Engineer: The target is a YugN-like family protein from Paenibacillus: MIINNTGLDGVQSELSHLDDSAEQLGFVRWQWEYYRATYDLKLEDRATNSEYFVRINTRAVEGKLENPHAVLAIEAVYIGKATFPHGMEYESPIPEPIMSIANQKLEQLKQLLA

The starting binder is this nanobody: QVQLQESGGGLVQAGGSLRLSCTVSGRAFSNLVLGWFRQAAGKGREFVAAMVVSGGWTYHTDSVKGRFTISKDSAKNTMYLQMNSLKPEDTAVYYCAHHGGGDFGWFESDFHNWGQGTQVTVSS

Computed backbone of the complex, before any changes:
Amino acid sequence: MIINNTGLDGVQSELSHLDDSAEQLGFVRWQWEYYRATYDLKLEDRATNSEYFVRINTRAVEGKLENPHAVLAIEAVYIGKATFPHGMEYESPIPEPIMSIANQKLEQLKQLLA
Amino acid sequence: QVQLQESGGGLVQAGGSLRLSCTVSGRAFSNLVLGWFRQAAGKGREFVAAMVVSGGWTYHTDSVKGRFTISKDSAKNTMYLQMNSLKPEDTAVYYCAHHGGGDFGWFESDFHNWGQGTQVTVSS
């Protein structure tokens, strides 16, 4: 599902600063194109042995992602359940403890990028 | 784009071990999500293992858990598949592949760039 009202949508940052800020909070960057990347945070629910991912979609608005001076814009923030091997599933309810941690991490990211 | 080259295949007796390598070029290795697939004769390609390189997150299909280990050497831009306790049913062409991004789907259709494959044959 999309997480609305994070204050992150449209925020811009240099690639190096975004990487450092996101890594500090446990996010890992995926990159499969020159101009798009995701920052993913794995959240484990040990009670159900389930994995959830917070995903931050980004696009380069200046430069290419292999350049540390590229400028990325955050387009959207998602949370979903990992369903091996089927992928992320967005229709299952997110447990409140997982959602609480997700919101905390997203607020911390917003503060680091401010 | 991403270019992938497998090596290390061969003939091995059941119970033996083999290490496959996948050398990657064209993109920064640390930013990639990479996987291993295999294709037995007359079958479709099936998922074996994957790695989110920067985070070190690994995923294995159930039939290889505890026997196969995916790893990396970032200085060599290389992903490995260590295959232990090999069985005749592990006989296949093994491919490495680059994930196209998105939803942690480990199906063949989620991977966009493929190596040429390396044959692994396990004799009884």

Numbering runs sequentially along each chain rather than by an antibody scheme. How does the nanobody sit?

Analyst: Every structure and effect here is computed, not measured. In CDR3, the binder's Phe104 lies against the target's Trp30, Asp40, Phe53 and Met88, while Asp103 forms a salt bridge with the target's Arg55. The binder's Trp106, Phe107 and framework Phe47 cover the target loop from Phe84 to His86. Trp57 in CDR2 rests on the target's strands, and CDR1 meets the stretch from Arg29 to Trp32.

Engineer: Is the Ser54→Thr/Phe104→Tyr variant a stronger binder than the starting design?

Analyst: Yes, it is predicted to be stronger, and it becomes the reference. Tyr104 keeps the ring against the target's Trp30, Asp40 and Phe53 and adds a hydrogen bond to Asp40, though contacts with Gly87 and Met88 fade. In CDR2, Thr54 trades a hydrogen bond to the target's Arg29 backbone for packing on Val28. Tyrosine plausibly suits an aromatic patch containing a carboxylate, but either substitution could account for the gain.

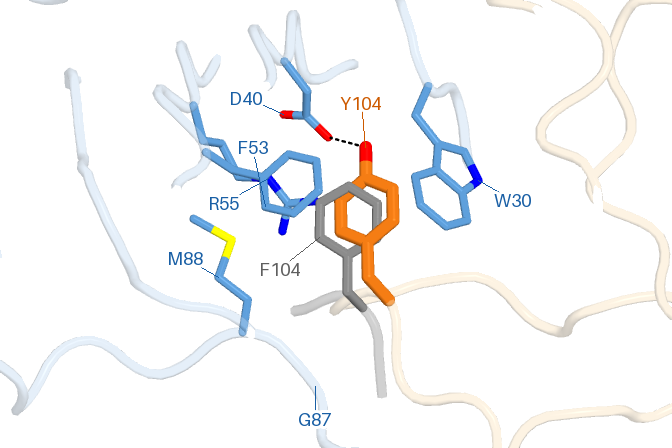
Phe104→Tyr near the target's Trp30, Asp40 and Phe53, with the old side chain gray, the new one orange and target residues blue. Throughout, dashed lines are the polar contacts of just the one model drawn; the text follows the consensus of the predictions, so the two can differ.

Engineer: Suppose I add Gly101→Trp/Asp103→Trp/Tyr104→Trp. What happens to binding?

Analyst: Predicted binding falls sharply, and no reliable pose emerges. In the reference, Gly101 skirts the target's Trp30 and Trp32, Asp103 pairs with Arg55, and Tyr104 bonds to Asp40. Tryptophans here remove a charge and a hydroxyl and may crowd CDR3, though their effects cannot be separated.

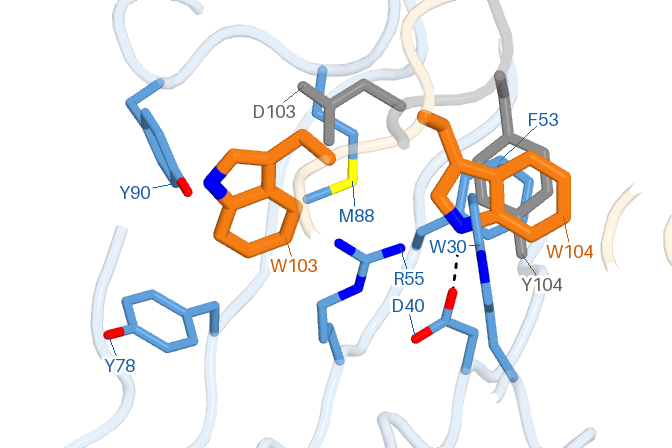
Asp103→Trp and Tyr104→Trp, with the target's Trp30, Asp40, Arg55 and Met88.

Engineer: How would you describe the impact of Gly100→Ile?

Analyst: Most likely positive, by the prediction, so it is carried forward. Gly100 only grazes the target's Trp32, Ile100 makes no consistent target contact, and the binder's Asp103 loses its salt bridge in this model. The contacts do not explain the gain. Replacing a flexible glycine might steady CDR3.

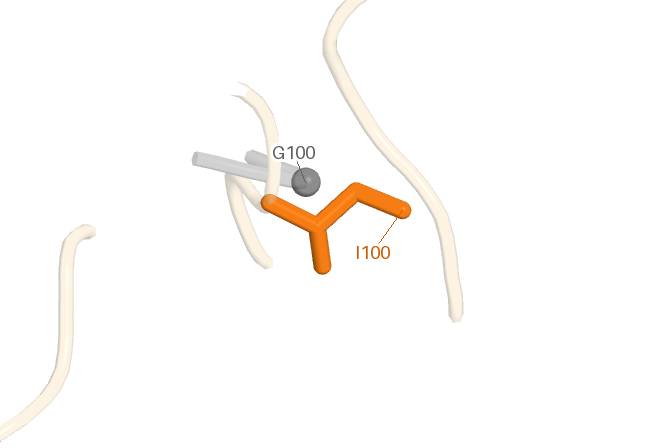
Gly100→Ile, with no target residue near enough to draw.

Engineer: Is Gly105→Ser favourable or unfavourable?

Analyst: Neither; it looks neutral in the prediction, and the reference keeps glycine. Both residues just brush the target's Pro85, His86 and Gly87. The small hydroxyl seems to fit without finding a useful partner.

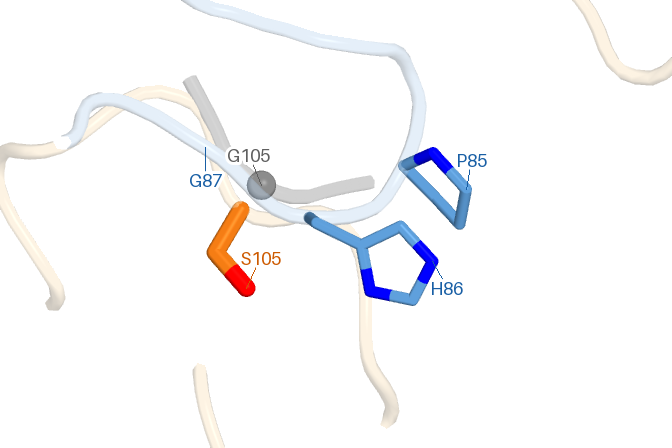
Gly105→Ser beside the target's Pro85, His86 and Gly87.

Engineer: Does the Thr54→Gly variant hold onto the target as well as the reference?

Analyst: Yes, and it is expected to hold even better, making it the new reference. Thr54 packs against the target's Val28, whereas glycine hardly reaches it. Lost contact does not explain an improvement, but glycine may let the CDR2 turn adopt a more comfortable shape.

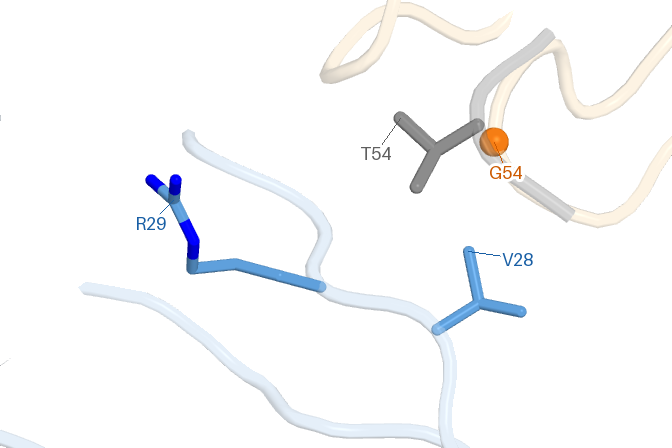
Thr54→Gly next to the target's Val28 and Arg29.

Engineer: With Gly54 in place, could Gly105→Ser weaken the interaction?

Analyst: Unlikely; modelled binding stays similar, and the reference is unchanged. Serine now rests on the target's His86, which glycine only brushes. The binder's Tyr104 gains a backbone hydrogen bond to Gly87, and Asp103 rearranges its bonding to Met88, all without a net benefit.

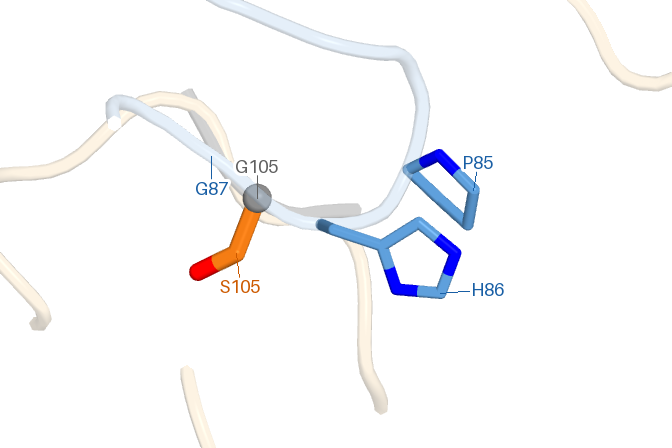
Gly105→Ser alongside the target loop of Pro85, His86 and Gly87.

Engineer: Is Tyr104→Glu stronger than the reference?

Analyst: No, it is predicted to be far weaker, with no dependable placement on the target. Glutamate removes the ring that lies against the target's Trp30 and Phe53, and would put a negative charge near Asp40, which accepts tyrosine's hydrogen bond. Lost packing and charge repulsion probably both contribute.

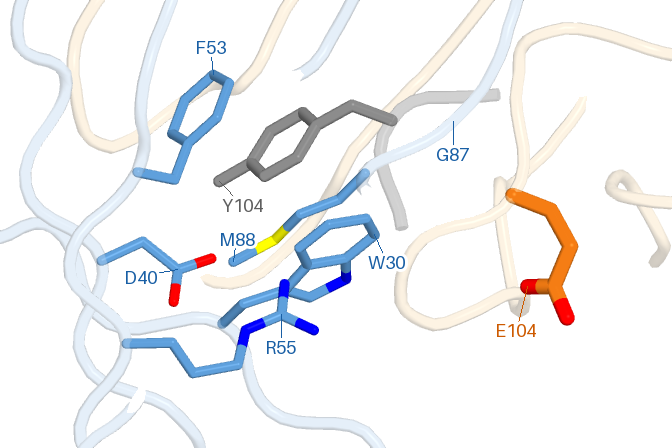
Tyr104→Glu laid onto the earlier pose, near the target's Trp30, Asp40 and Phe53.

Engineer: What happens to binding with Asn31→Ser/Tyr59→Leu/Tyr104→Leu?

Analyst: Computed binding drops steeply, and the pose becomes uncertain. In the reference, Asn31 in CDR1 hydrogen-bonds to the target's Gln31, while Tyr59 in CDR2 bonds to Glu51 and packs against it and Phe84. Leucine is hydrophobic but can supply neither tyrosine's flat ring nor its hydroxyl, so Tyr104's bond to Asp40 would go too. No single substitution can be blamed.

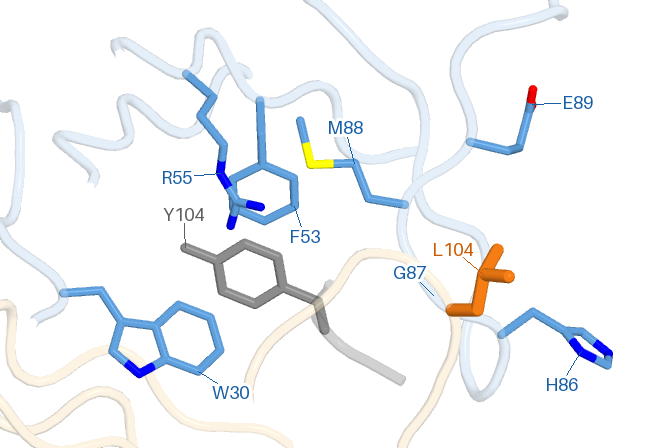
Tyr104→Leu laid onto the earlier pose, near the target's Trp30, Phe53 and Met88.

Engineer: What is the impact of Arg27→Tyr/Val52→Ile/Tyr59→Leu?

Analyst: Strongly negative, according to the prediction, again without a trustworthy pose. The substitutions remove the CDR1 arginine that bonds to the target's Trp32 backbone, enlarge a CDR2 residue at the edge of Val28, and give up the tyrosine on Glu51 and Phe84. Tyr59→Leu is shared with the previous variant, which makes it a suspect, but it never appears alone.

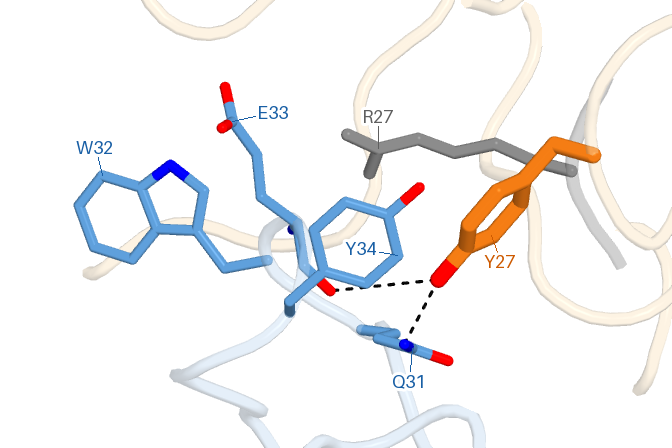
Arg27→Tyr beside the target's Gln31, Trp32, Glu33 and Tyr34.

Engineer: Is Val33→Leu favourable or unfavourable?

Analyst: Unfavourable in the model, so valine stays. Both side chains pack from CDR1 onto the target's Trp30. With leucine, the binder's His99 loses its contact with that tryptophan, while Tyr104 gains a hydrogen bond to it. The longer side chain may disturb a close fit around the ring.

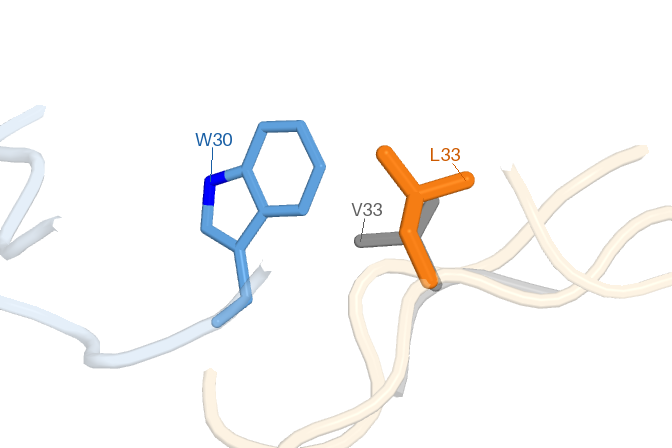
Val33→Leu against the target's Trp30.

Engineer: Does Val33→Phe hold on as well as the reference?

Analyst: No, its predicted hold is much poorer. Phenylalanine still meets the target's Trp30, and the binder's Tyr59 stops packing on Glu51. With valine ahead of leucine and phenylalanine far behind, the likely lesson is that space beside Trp30 is limited, even for an aromatic partner.

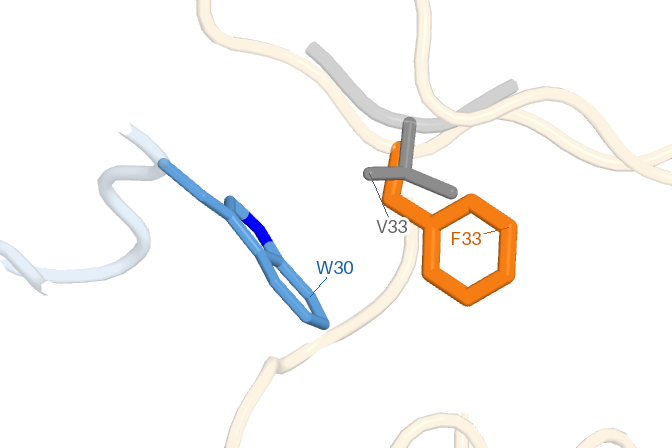
Val33→Phe against the target's Trp30.

Engineer: Could Ser30→Asn/His99→Gln/Trp106→Ser weaken the interaction?

Analyst: Unlikely; the prediction is that it strengthens it, and this becomes the reference. Asn30, like serine, scarcely reaches the target's Arg29, and Gln99 takes over histidine's packing on Trp30. Ser106 keeps the contacts with Phe84 and Pro85, including the backbone hydrogen bond to Pro85, so a large ring seems unnecessary there.

Elsewhere, the binder's Trp57 gains packing on Asp40 and Leu41, and Asp103 on Tyr90. Tyr59 leaves Glu51, and Tyr104 no longer packs on Asp40. The improvement belongs to the substitutions as a group.

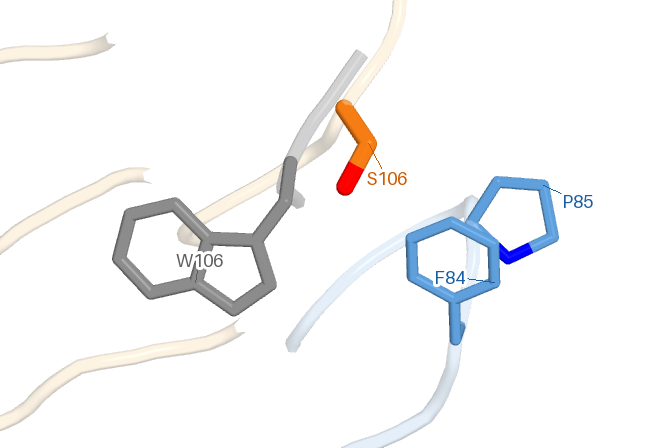
Trp106→Ser beside the target's Phe84 and Pro85.

Engineer: Is Asp103→Ala/Phe107→Trp a stronger binder than that?

Analyst: No, it is expected to be far weaker, and no convincing pose is found. In this reference, Asp103 has its salt bridge to the target's Arg55 and a hydrogen bond to Tyr90, and alanine's side chain can make neither. Tryptophan also adds bulk where Phe107 lies on Pro85 and His86. Either change could be responsible.

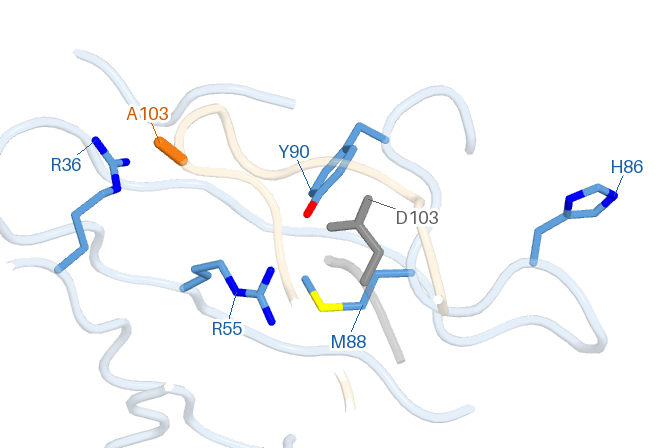
Asp103→Ala laid onto the earlier pose, near the target's Arg55, Met88 and Tyr90.

Engineer: Suppose I introduce Gly54→Trp/Ile100→Tyr. What happens?

Analyst: Modelled binding decreases greatly, and the nanobody shifts on the target. Where Gly54 only grazes Val28, Trp54 packs on Trp30 and hydrogen-bonds to Asp40. Ile100 rests on the target's Trp32 in the current reference, but Tyr100 finds no stable contact. The binder's Val33 loses Trp30, Asn31 loses its backbone bond to Gln31, and Trp57 loses Leu41, although Tyr59 picks up Glu51 and Phe84. The new contacts seem to come at the expense of a better arrangement, with neither substitution isolated as the cause.

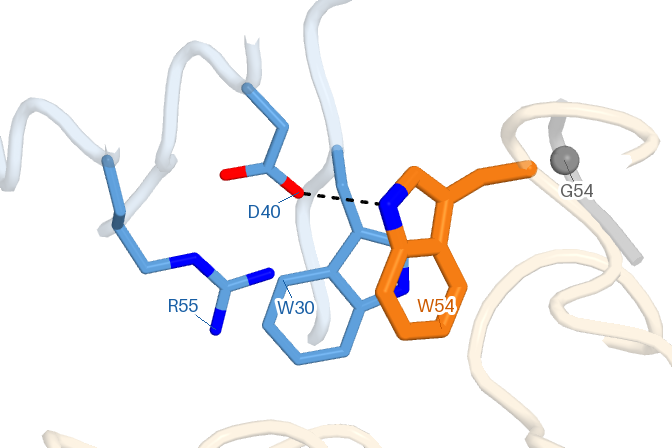
Gly54→Trp with the old binder laid onto the new pose, near the target's Trp30, Asp40 and Arg55.

Engineer: How would you describe the impact of Gly101→Ser?

Analyst: Very negative, as computed. Serine, like glycine, only skims the target's Trp30 and Trp32. The binder's Gln99 loses its packing on Trp30, while Asn31, Tyr104 and Ser106 gain contacts. These shifts hardly explain so large a drop. CDR3 may need a backbone shape or tight clearance that only glycine allows, which would also fit the earlier variant containing Trp101.

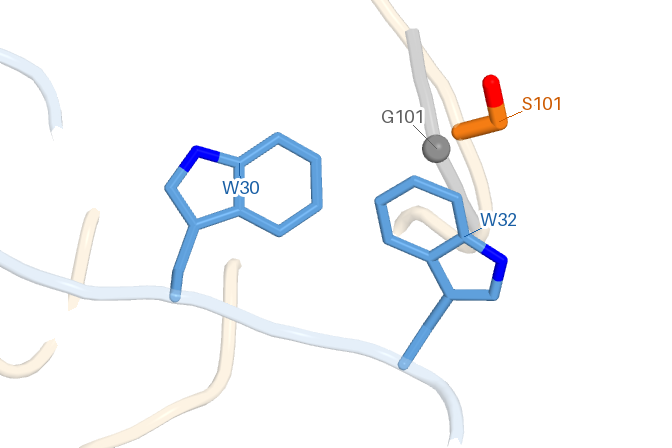
Gly101→Ser near the target's Trp30 and Trp32.

Engineer: Is Gly105→Thr favourable or unfavourable?

Analyst: It is predicted to be highly unfavourable, so the reference stands. Threonine brushes the target's Pro85 and Gly87 but no longer His86. Next to it, the binder's Ser106 loses packing on Phe84 and Phe107 loses Pro85, despite new contacts from Tyr59 to Phe84 and Ser106 to the Pro85 backbone. Since serine is tolerated in earlier references, threonine's branching may be what unsettles this part of CDR3.

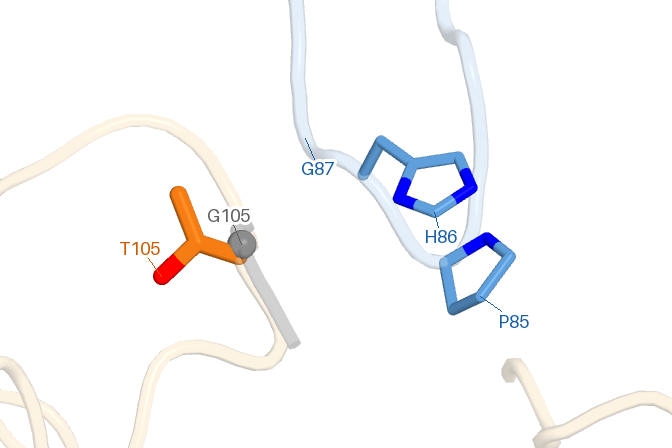
Gly105→Thr beside the target's Pro85, His86 and Gly87.

Engineer: Which design comes out best overall?

Analyst: The one carrying Ser30→Asn/Ser54→Gly/His99→Gln/Gly100→Ile/Phe104→Tyr/Trp106→Ser. It is predicted to bind far better than the start, with a confidently modelled interface.

Its sequence is: QVQLQESGGGLVQAGGSLRLSCTVSGRAFNNLVLGWFRQAAGKGREFVAAMVVGGGWTYHTDSVKGRFTISKDSAKNTMYLQMNSLKPEDTAVYYCAHQIGGDYGSFESDFHNWGQGTQVTVSS

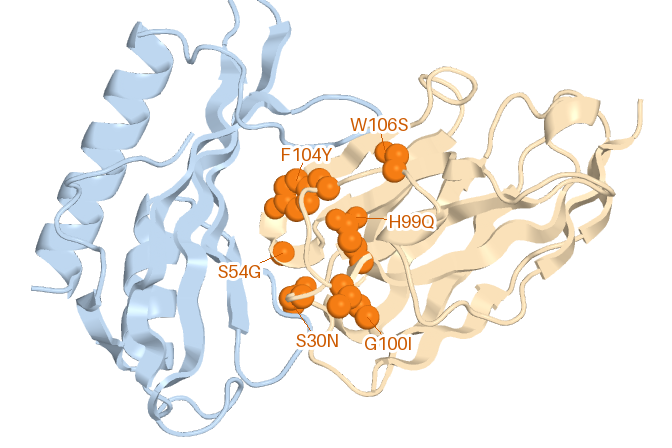
The whole final complex, with the target pale blue, the binder pale orange and side chains that differ from the start as orange spheres.

Engineer: So what does this target want from a binder?

Analyst: The predictions favour an aromatic ring at binder position 104 against the target's Trp30, Phe53 and Met88, with tyrosine also bonding to Asp40. Compact Val33 and Gln99 complete the packing on Trp30. Asp103 supplies a negative charge for the target's Arg55 and a bond to Tyr90, though no variant changes it alone.

Around that centre, the binder's Trp57 covers the strands, Arg27 and Asn31 bond to the target's backbone, and Ile100 rests on Trp32. Phe47, Ser106 and Phe107 hold the target loop from Phe84 to His86, where position 106 can be small. Glycine is favoured at 54 and 101, and glycine or serine at 105.

The predictions argue against glutamate at 104, leucine or phenylalanine at 33, even serine at 101, and threonine at 105. They also discourage adding bulk merely to gain contacts, since preserving the loops' fit appears to matter more.